# A nanobody against an Elusimicrobiota phosphoribosyltransferase domain

Burying a charged surface costs energy unless new partners replace the displaced water. The site on this phosphoribosyltransferase domain-containing protein, from unclassified Elusimicrobiota, posed that problem by mixing basic, acidic and nonpolar side chains across helix, strand and loop.

Target sequence: MFRDRADAGERLARGLNRYAGRADAAVLAVPRGGLPVAEIVARELNLPLDVVLTKKIGHPEDPESAMGAVSLTGVAMRPPSGVPPGYIEAEIARLRAVLRKRDKMYRGGRPAVEIAGRTVILVDDGAATGMTLLSAVELLRQDGVRRVVIAVPVASRAALEALKERCDEFVCLGEAGDLMSVSDSYRDFAQVTDEQAVSILRAARS

Starting nanobody (VHH): QVQLQESGGGLVQAGGSLRLSCAASGSSISDDRAGWYRQAPGKQREFVAISLGGVTDYAGSVKGRFTISRDNAKNTVYLQMNSLEPEDTAVYYCNVIEDDDNYWGQGTQVTVSA

Modelled complex:
Amino acid sequence: MFRDRADAGERLARGLNRYAGRADAAVLAVPRGGLPVAEIVARELNLPLDVVLTKKIGHPEDPESAMGAVSLTGVAMRPPSGVPPGYIEAEIARLRAVLRKRDKMYRGGRPAVEIAGRTVILVDDGAATGMTLLSAVELLRQDGVRRVVIAVPVASRAALEALKERCDEFVCLGEAGDLMSVSDSYRDFAQVTDEQAVSILRAARS
Amino acid sequence: QVQLQESGGGLVQAGGSLRLSCAASGSSISDDRAGWYRQAPGKQREFVAISLGGVTDYAGSVKGRFTISRDNAKNTVYLQMNSLEPEDTAVYYCNVIEDDDNYWGQGTQVTVSA
Repeated sequence: MFRDRADAGERLARGLNRYAGRADAAVLAVPRGGLPVAEIVARELNLPLDVVLTKKIGHPEDPESAMGAVSLTGVAMRPPSGVPPGYIEAEIARLRAVLRKRDKMYRGGRPAVEIAGRTVILVDDGAATGMTLLSAVELLRQDGVRRVVIAVPVASRAALEALKERCDEFVCLGEAGDLMSVSDSYRDFAQVTDEQAVSILRAARS
Repeated sequence: QVQLQESGGGLVQAGGSLRLSCAASGSSISDDRAGWYRQAPGKQREFVAISLGGVTDYAGSVKGRFTISRDNAKNTVYLQMNSLEPEDTAVYYCNVIEDDDNYWGQGTQVTVSA
């Protein structure tokens, strides 16, 4: 049980102390909830902080079902058969327009932290299915990241099984039951707003 | 942020036509993913039609009979339904995805009598 995301970040940073001060490492947060955790990790380890910006590619027949994910620079797809021609291209274009807006919001015109050839410590506040993190790992590797460390305070067994063979290192402080949500591991799990997430990132990069 | 209002439903005899409208307010939806879905009593909501970036697509059961279109000046999405069959009877819902947000209308009833 964590008090809040800051508490979880403090405990998570102790499990990552081997990365402290490494010139070849950076901390990337999954927004929004990953930023309060990642900010603490980055600060404790004296590493740069940035975000990973991805969007799920929804199925045309059910927009709540994901077929893959997209970033400004890559696409990770597992489409089912029967998706109409041209749809995936149109959806990627739409999602990249959204991602450009979010890039401007988070970074304010500053360039992203350089990650090619480096170790990325990818942080979220928890992993329920692991699919967001799996997609992020695939997209980060397409961007030339040498080594991906996934670090989360809590993960389900399903997420652990999905992720453990797909990243270079998996750091996790506790396992949540399959019937439990990530929020069940936190006493305070307030929704993180865009304004709060942006403020965290900009303060860390100032 | 986006509010959707469907209209144009009603009772029609088999073989007839209806045009559903989905008027959006709050934001322009011209660049957004828009679609129509339907739900018959006791069934899951099912896909009918989608419009995104010049791409349109349809469920197999309605292809050739239904046409999705837009009027961006009126911030409105349409579903033209021709050659209606009793199996088309359902509540029809407009759906728009703007940025990260998924919006649904309240639905409009379409009833096709034999």

All structures and binding changes here were predicted, and none was measured. Numbering is sequential along each chain rather than by an antibody scheme. Each step edited the reference, meaning the best design so far, and residues belong to the binder unless marked as the target's.

## CDR1 and CDR3 charges

Step 1 was R33H/D57E. R33 had hydrogen-bonded to target Y87 and the H59 and P60 backbone, and formed a salt bridge with target E91; D57 lay against target P84. The pair was predicted to fall far below the reference. No reliable pose emerged, possibly because histidine lacks arginine's reach and dependable charge.

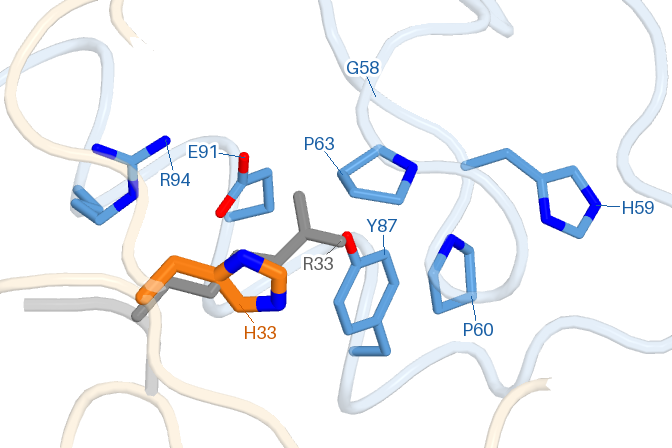
R33H near target H59, P60, Y87 and E91, with the old side chain gray, the new one orange and target residues blue. Only one of the repeated predictions is pictured each time, with dashes for its possible hydrogen bonds; only those that persist from model to model count as bonds in the text.

Step 2, D99T/D100G/N102E, changed CDR3, where D99 had paired with target K101, D100 had paired with target K55 and R102, and N102 grazed target P63 and E64. With these edits, the modelled binder greatly underperformed the reference. Its placement was uncertain, though removing both acids from a basic patch may have contributed.

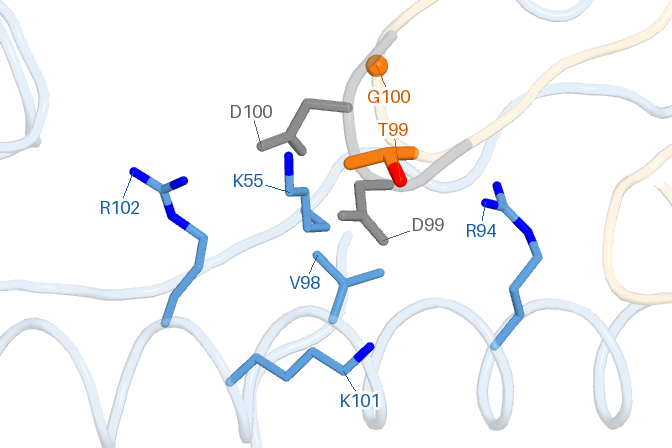
D99T/D100G near target K55, K101 and R102.

## CDR2 and the helical face

Step 3 was L52Q/D57L/I97R. L52 had packed against target Y87, A90, E91 and R94, D57 against target P84, and I97 against target P63. The variant's predicted hold was far looser than the reference's. No convincing pose formed; making two nonpolar contacts polar was one possible cause.

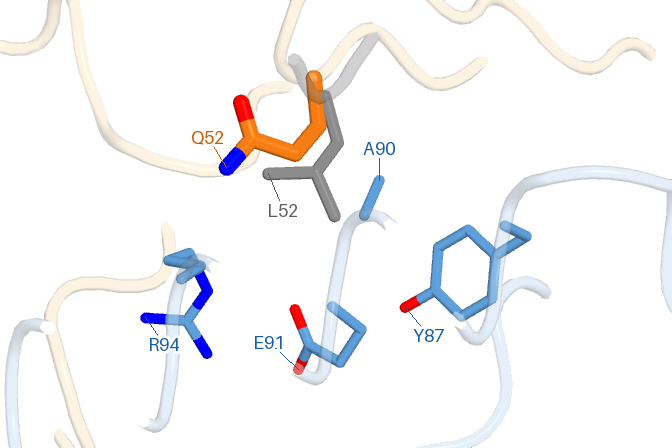
L52Q, laid onto the earlier pose, near target Y87, A90, E91 and R94.

Step 4, L52R/D57W/D99V, replaced the same leucine, the contact with target P84 and the partner of target K101. This form was computed to perform much worse than the reference. It had no dependable pose, but arginine beside target R94 might have been repelled.

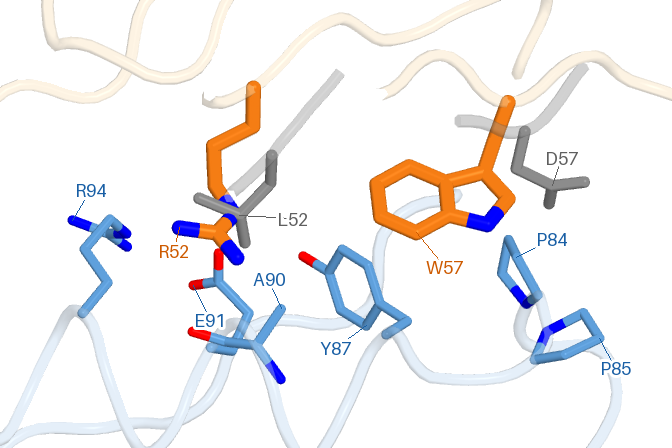
L52R/D57W near target P84, Y87 and R94.

Step 5, L52E/D100G, altered the leucine on the helix and the acid facing target K55 and R102. The predictions placed it far behind the reference. Binding geometry was unresolved, and either burying a charge near target E91 or losing the salt bridges could have been responsible.

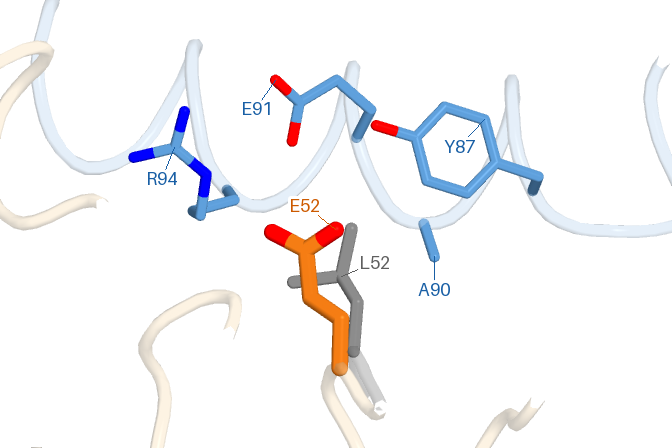
L52E, laid onto the earlier pose, near target Y87, E91 and R94.

## Aspartates across the loops

Step 6 was D31T/D57N/D100Y. D31 had only brushed target R94, while D57 touched target P84 and D100 held its salt bridges. The edited binder was expected to bind far more weakly than the reference. Again no pose was trustworthy; losing D100, as in steps 2 and 5, was a plausible cause.

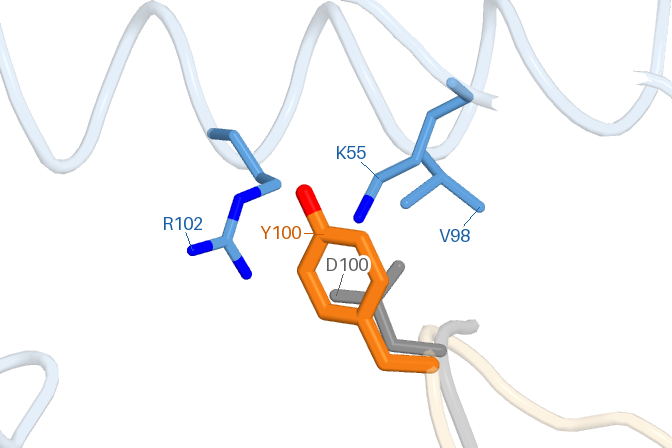
D100Y, laid onto the earlier pose, near target K55, V98 and R102.

Step 7, D57Y/D99G, replaced the aspartate on target P84 and the one contacting target R94, V98 and K101. Its modelled hold was firmer, and it became the reference. Y57 packed against target P60 and P84 and hydrogen-bonded to target E61, while G99 retained only a backbone bond to target R94. A ring probably suited the prolines better than a carboxylate, and D99's salt bridge appeared dispensable.

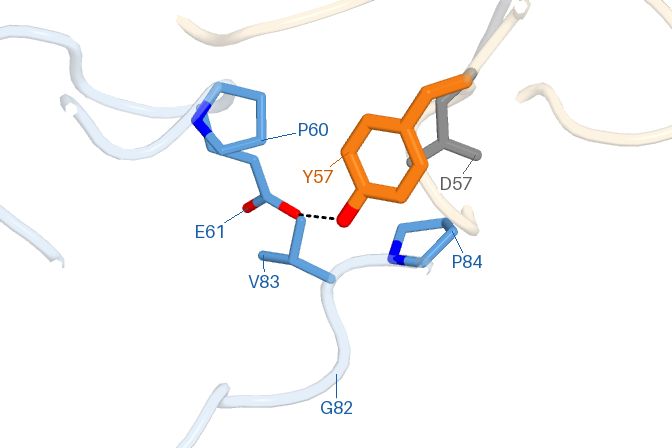
D57Y near target P60, E61 and P84.

## CDR3 and the target strand

Step 8 was V55I/I97Y/E98D. V55 had rested on target G86 and Y87, I97 now just grazed target R94, and E98 had no stable contact. This form was predicted to perform far better and became the reference.

The pose shifted. Y97 packed against target K56 and made backbone-mediated hydrogen bonds with it and target R94, while I55 and D98 made only slight contacts. D31 gained a salt bridge to target K101, R33 bonded to the target G58 backbone, and Y57 left target P60 and E61 for G86 and Y87. The new ring may have favored this seating, although no edit was isolated.

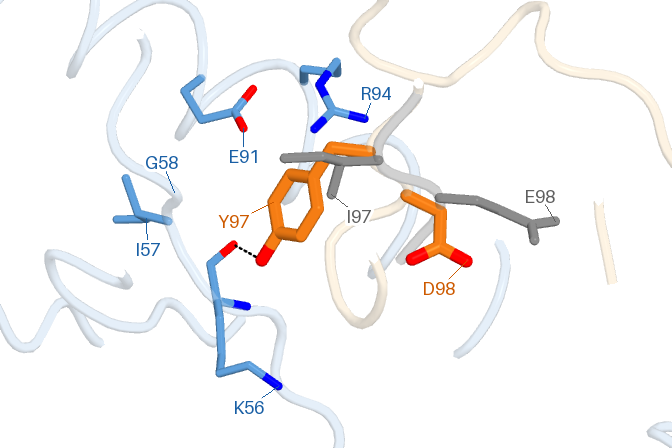
I97Y/E98D near target K56, G58 and R94, with the old binder laid onto the new pose.

## Rings and side-chain reach

Step 9 was I50V/L52F/Y57L. I50 had packed against target P60 and Y87, L52 against the helix, and Y57 against target P84 and Y87, with bonds to the target G86 and Y87 backbone. The set tied in predicted binding, so the reference stayed. V50 only grazed target P60 and F52 lost target R94, but F52 and L57 both still covered target Y87. Nonpolar coverage apparently sufficed without Y57's hydrogen bonds.

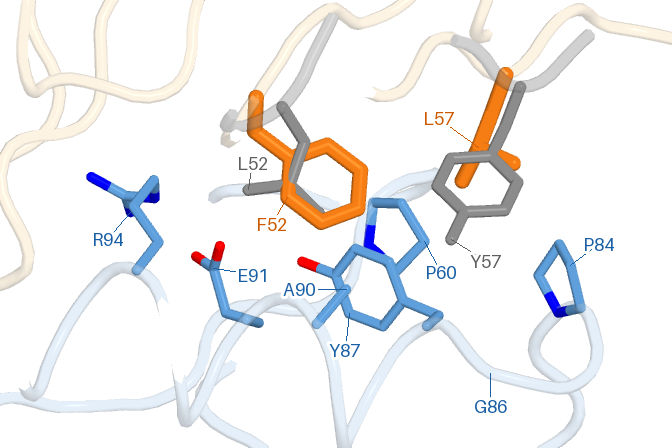
L52F/Y57L near target P84, Y87, A90 and E91.

Step 10, D31E/Y97F, changed the partner of target K101 and the ring on target K56. The modelled binder matched the reference and was not carried forward. E31 preserved the salt bridge, and F97 kept the packing without the bond to target K56, suggesting that the ring mattered more than its hydroxyl.

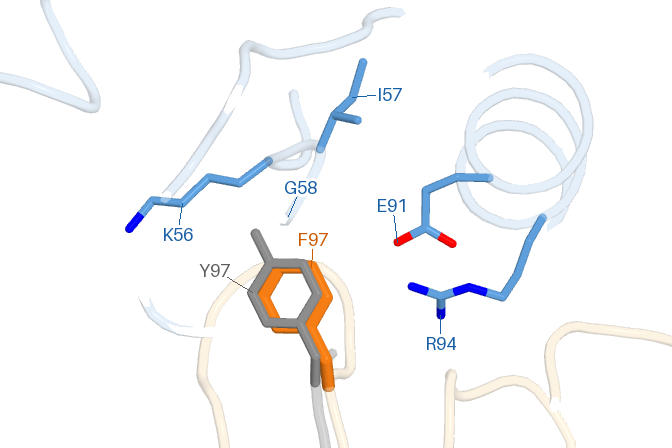
Y97F near target K56, G58 and R94.

## CDR1 and its neighbors

Step 11 was R33S/L52H/N95M. R33 had linked target G58, Y87 and E91, L52 covered the helix, and N95 brushed target P63. The computed hold was far looser than the reference's. H52 gained bonds to the target Y87 and E91 backbone and M95 packed against target P63, but S33 hardly reached the target. The new contacts seemingly could not replace the arginine's network.

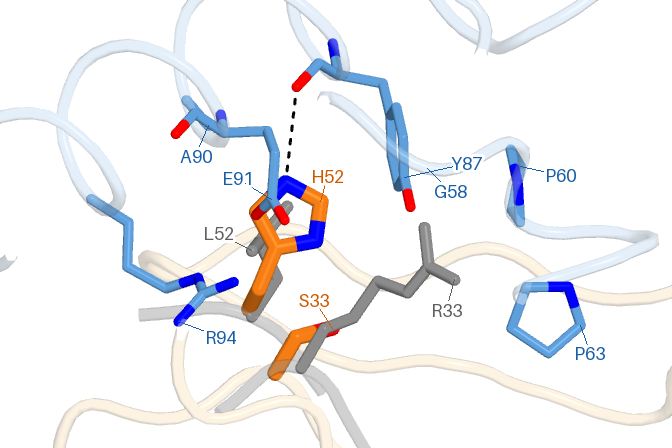
R33S/L52H near target G58, Y87, E91 and R94.

Step 12, D31I/N95S, replaced the acid bonded to target R94 and K101 and the light contact with target P63. This form was predicted to perform worse than the reference. Neither new residue held a stable contact, and framework Y37 lost target P60 and P63. The missing salt bridge may have helped unsettle the interface.

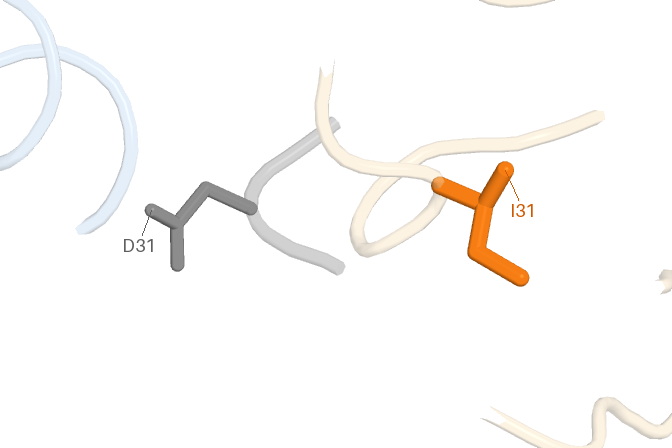
D31I, with the old binder laid onto the new pose and no target residue close enough to draw.

## Position 52 and the interface edges

Step 13 was L52V/D98E. L52 had spanned target Y87 to R94, and D98 skimmed target K55, R94 and L95. Predicted binding fell below the reference's. E98 gained a backbone bond to target R94, but V52 no longer packed against it and R33 lost target G58. Valine may have filled the space less well.

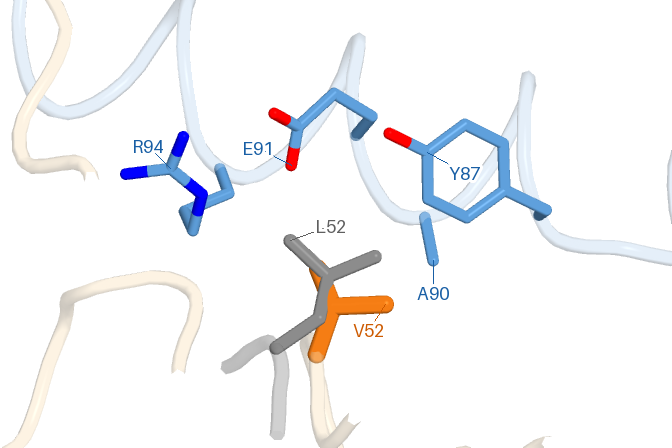
L52V near target Y87, A90, E91 and R94.

Step 14, L52M/N102L, changed that leucine and an asparagine that packed against target P63 and E64 and bonded to the P63 backbone. The modelled binder underperformed the reference. L102 kept the packing but lost the bond, and M52 lost target R94. Since F52 had also lost R94 in a variant that tied, the missing bond or methionine's flexibility seemed likelier causes.

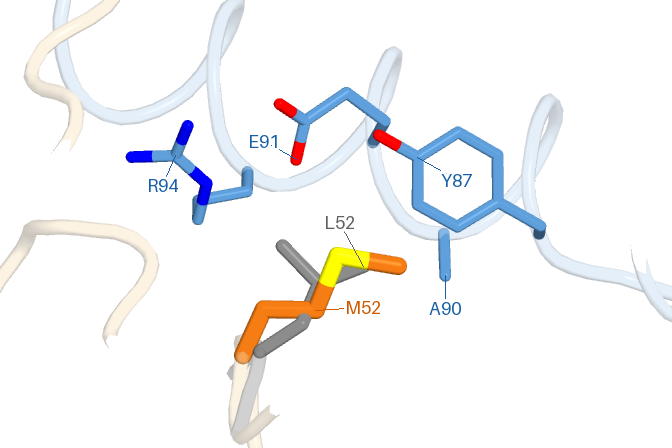
L52M near target Y87, A90, E91 and R94.

Step 15 was D32R/Y57E/D100S. D32 had grazed target R94, Y57 covered target P84 and Y87, and D100 paired with target K55. The predicted hold was much looser than the reference's. E57 kept only target P84, S100 offered target K55 just a hydrogen bond, and R32 grazed target R94. Reduced packing and poorer charge matching probably both contributed.

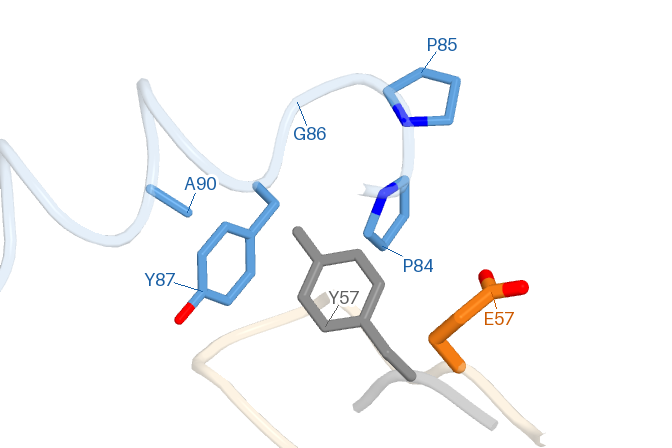
Y57E near target P84, G86 and Y87.

Step 16, L52A/Y57H/Y97F, altered the residues packed against the target's helix, P84 and K56. This form was computed to perform worse than the reference. A52 scarcely met the helix, H57 exchanged target G86 and Y87 for E61, and F97 still lay on target K56. Given step 10, thinner coverage of target Y87 was the likelier cause.

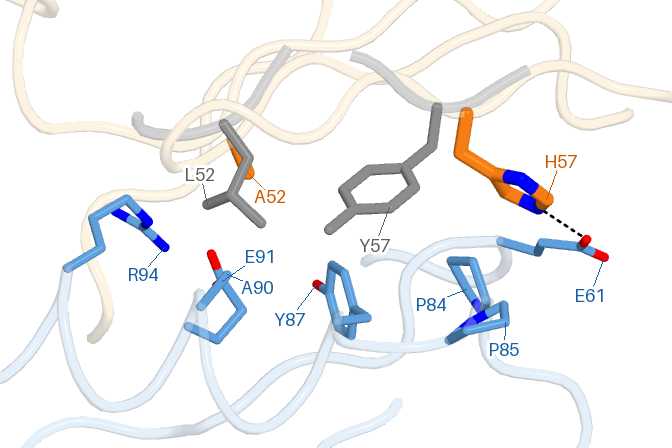
L52A/Y57H near target E61, P84, Y87 and R94.

## Contacts spanning helix and strand

Step 17, R33S/L52M/D100I, replaced the partners of target E91 and K55 and the leucine on the helix. Its predicted standing was far below the reference. S33 and I100 made only glancing contacts, and M52 kept just target Y87 and E91. Losing both salt bridges probably mattered, as every variant lacking R33 or D100 had fared badly, though neither was changed alone.

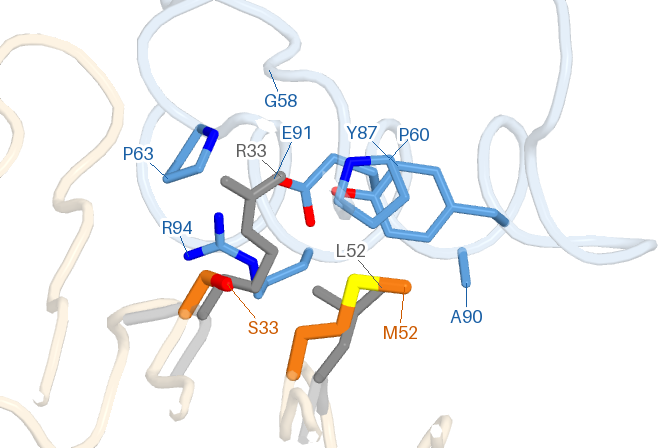
R33S/L52M near target G58, Y87, E91 and R94.

Step 18, I55V/Y97I/G99D, restored starting residues. I55 had grazed target A90, while Y97 and G99 both bonded to the target K56 backbone. The edited binder was expected to bind much more weakly than the reference. The pose shifted, with V55 back on target G86 and Y87, I97 on target P63, and D99 taking target K101 from D31. Because D98 remained, it appeared insufficient alone for step 8's gain.

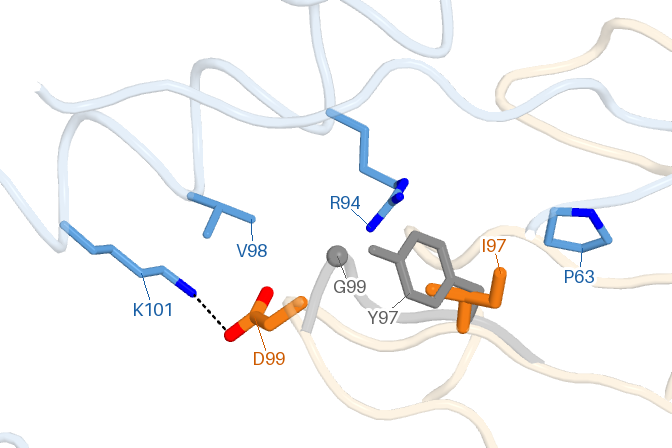
Y97I/G99D near target P63, R94 and K101, with the old binder laid onto the new pose.

## What the target favors

The best design came from step 8 and carried V55I/D57Y/I97Y/E98D/D99G. Its interface was confidently modelled, and its predicted binding was far better than at the start.

Final sequence: QVQLQESGGGLVQAGGSLRLSCAASGSSISDDRAGWYRQAPGKQREFVAISLGGITYYAGSVKGRFTISRDNAKNTVYLQMNSLEPEDTAVYYCNVYDGDDNYWGQGTQVTVSA

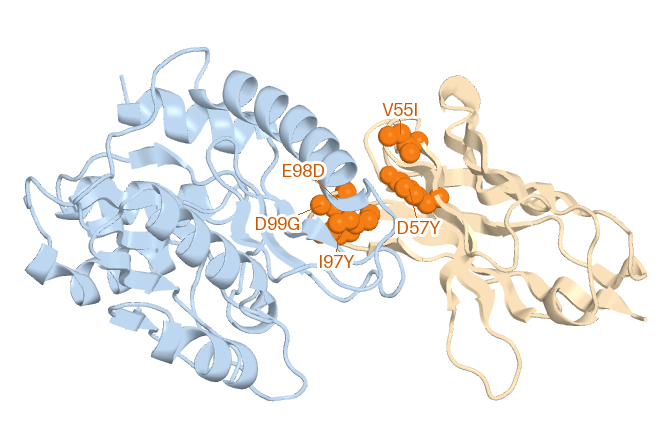
The final complex, with the target pale blue, the binder pale orange and side chains differing from the start as orange spheres.

The predictions favored arginine at 33 for target G58, Y87 and E91, an acid at 31 for target K101, and aspartate at 100 for target K55. They favored an aromatic ring at 97 with glycine at 99 along target K56, and nonpolar bulk around target Y87: leucine or phenylalanine at 52, and tyrosine or leucine at 57. Y37, F47, I50, N102 and W104 covered the target's P60–E64 loop, where N102's hydrogen bond seemed worth keeping.

The changes to avoid were small, polar or charged residues at 52, acids at 57, and removal of the charges at 31, 33 or 100. Because edits always came in groups, these preferences remained inferences from predicted binding.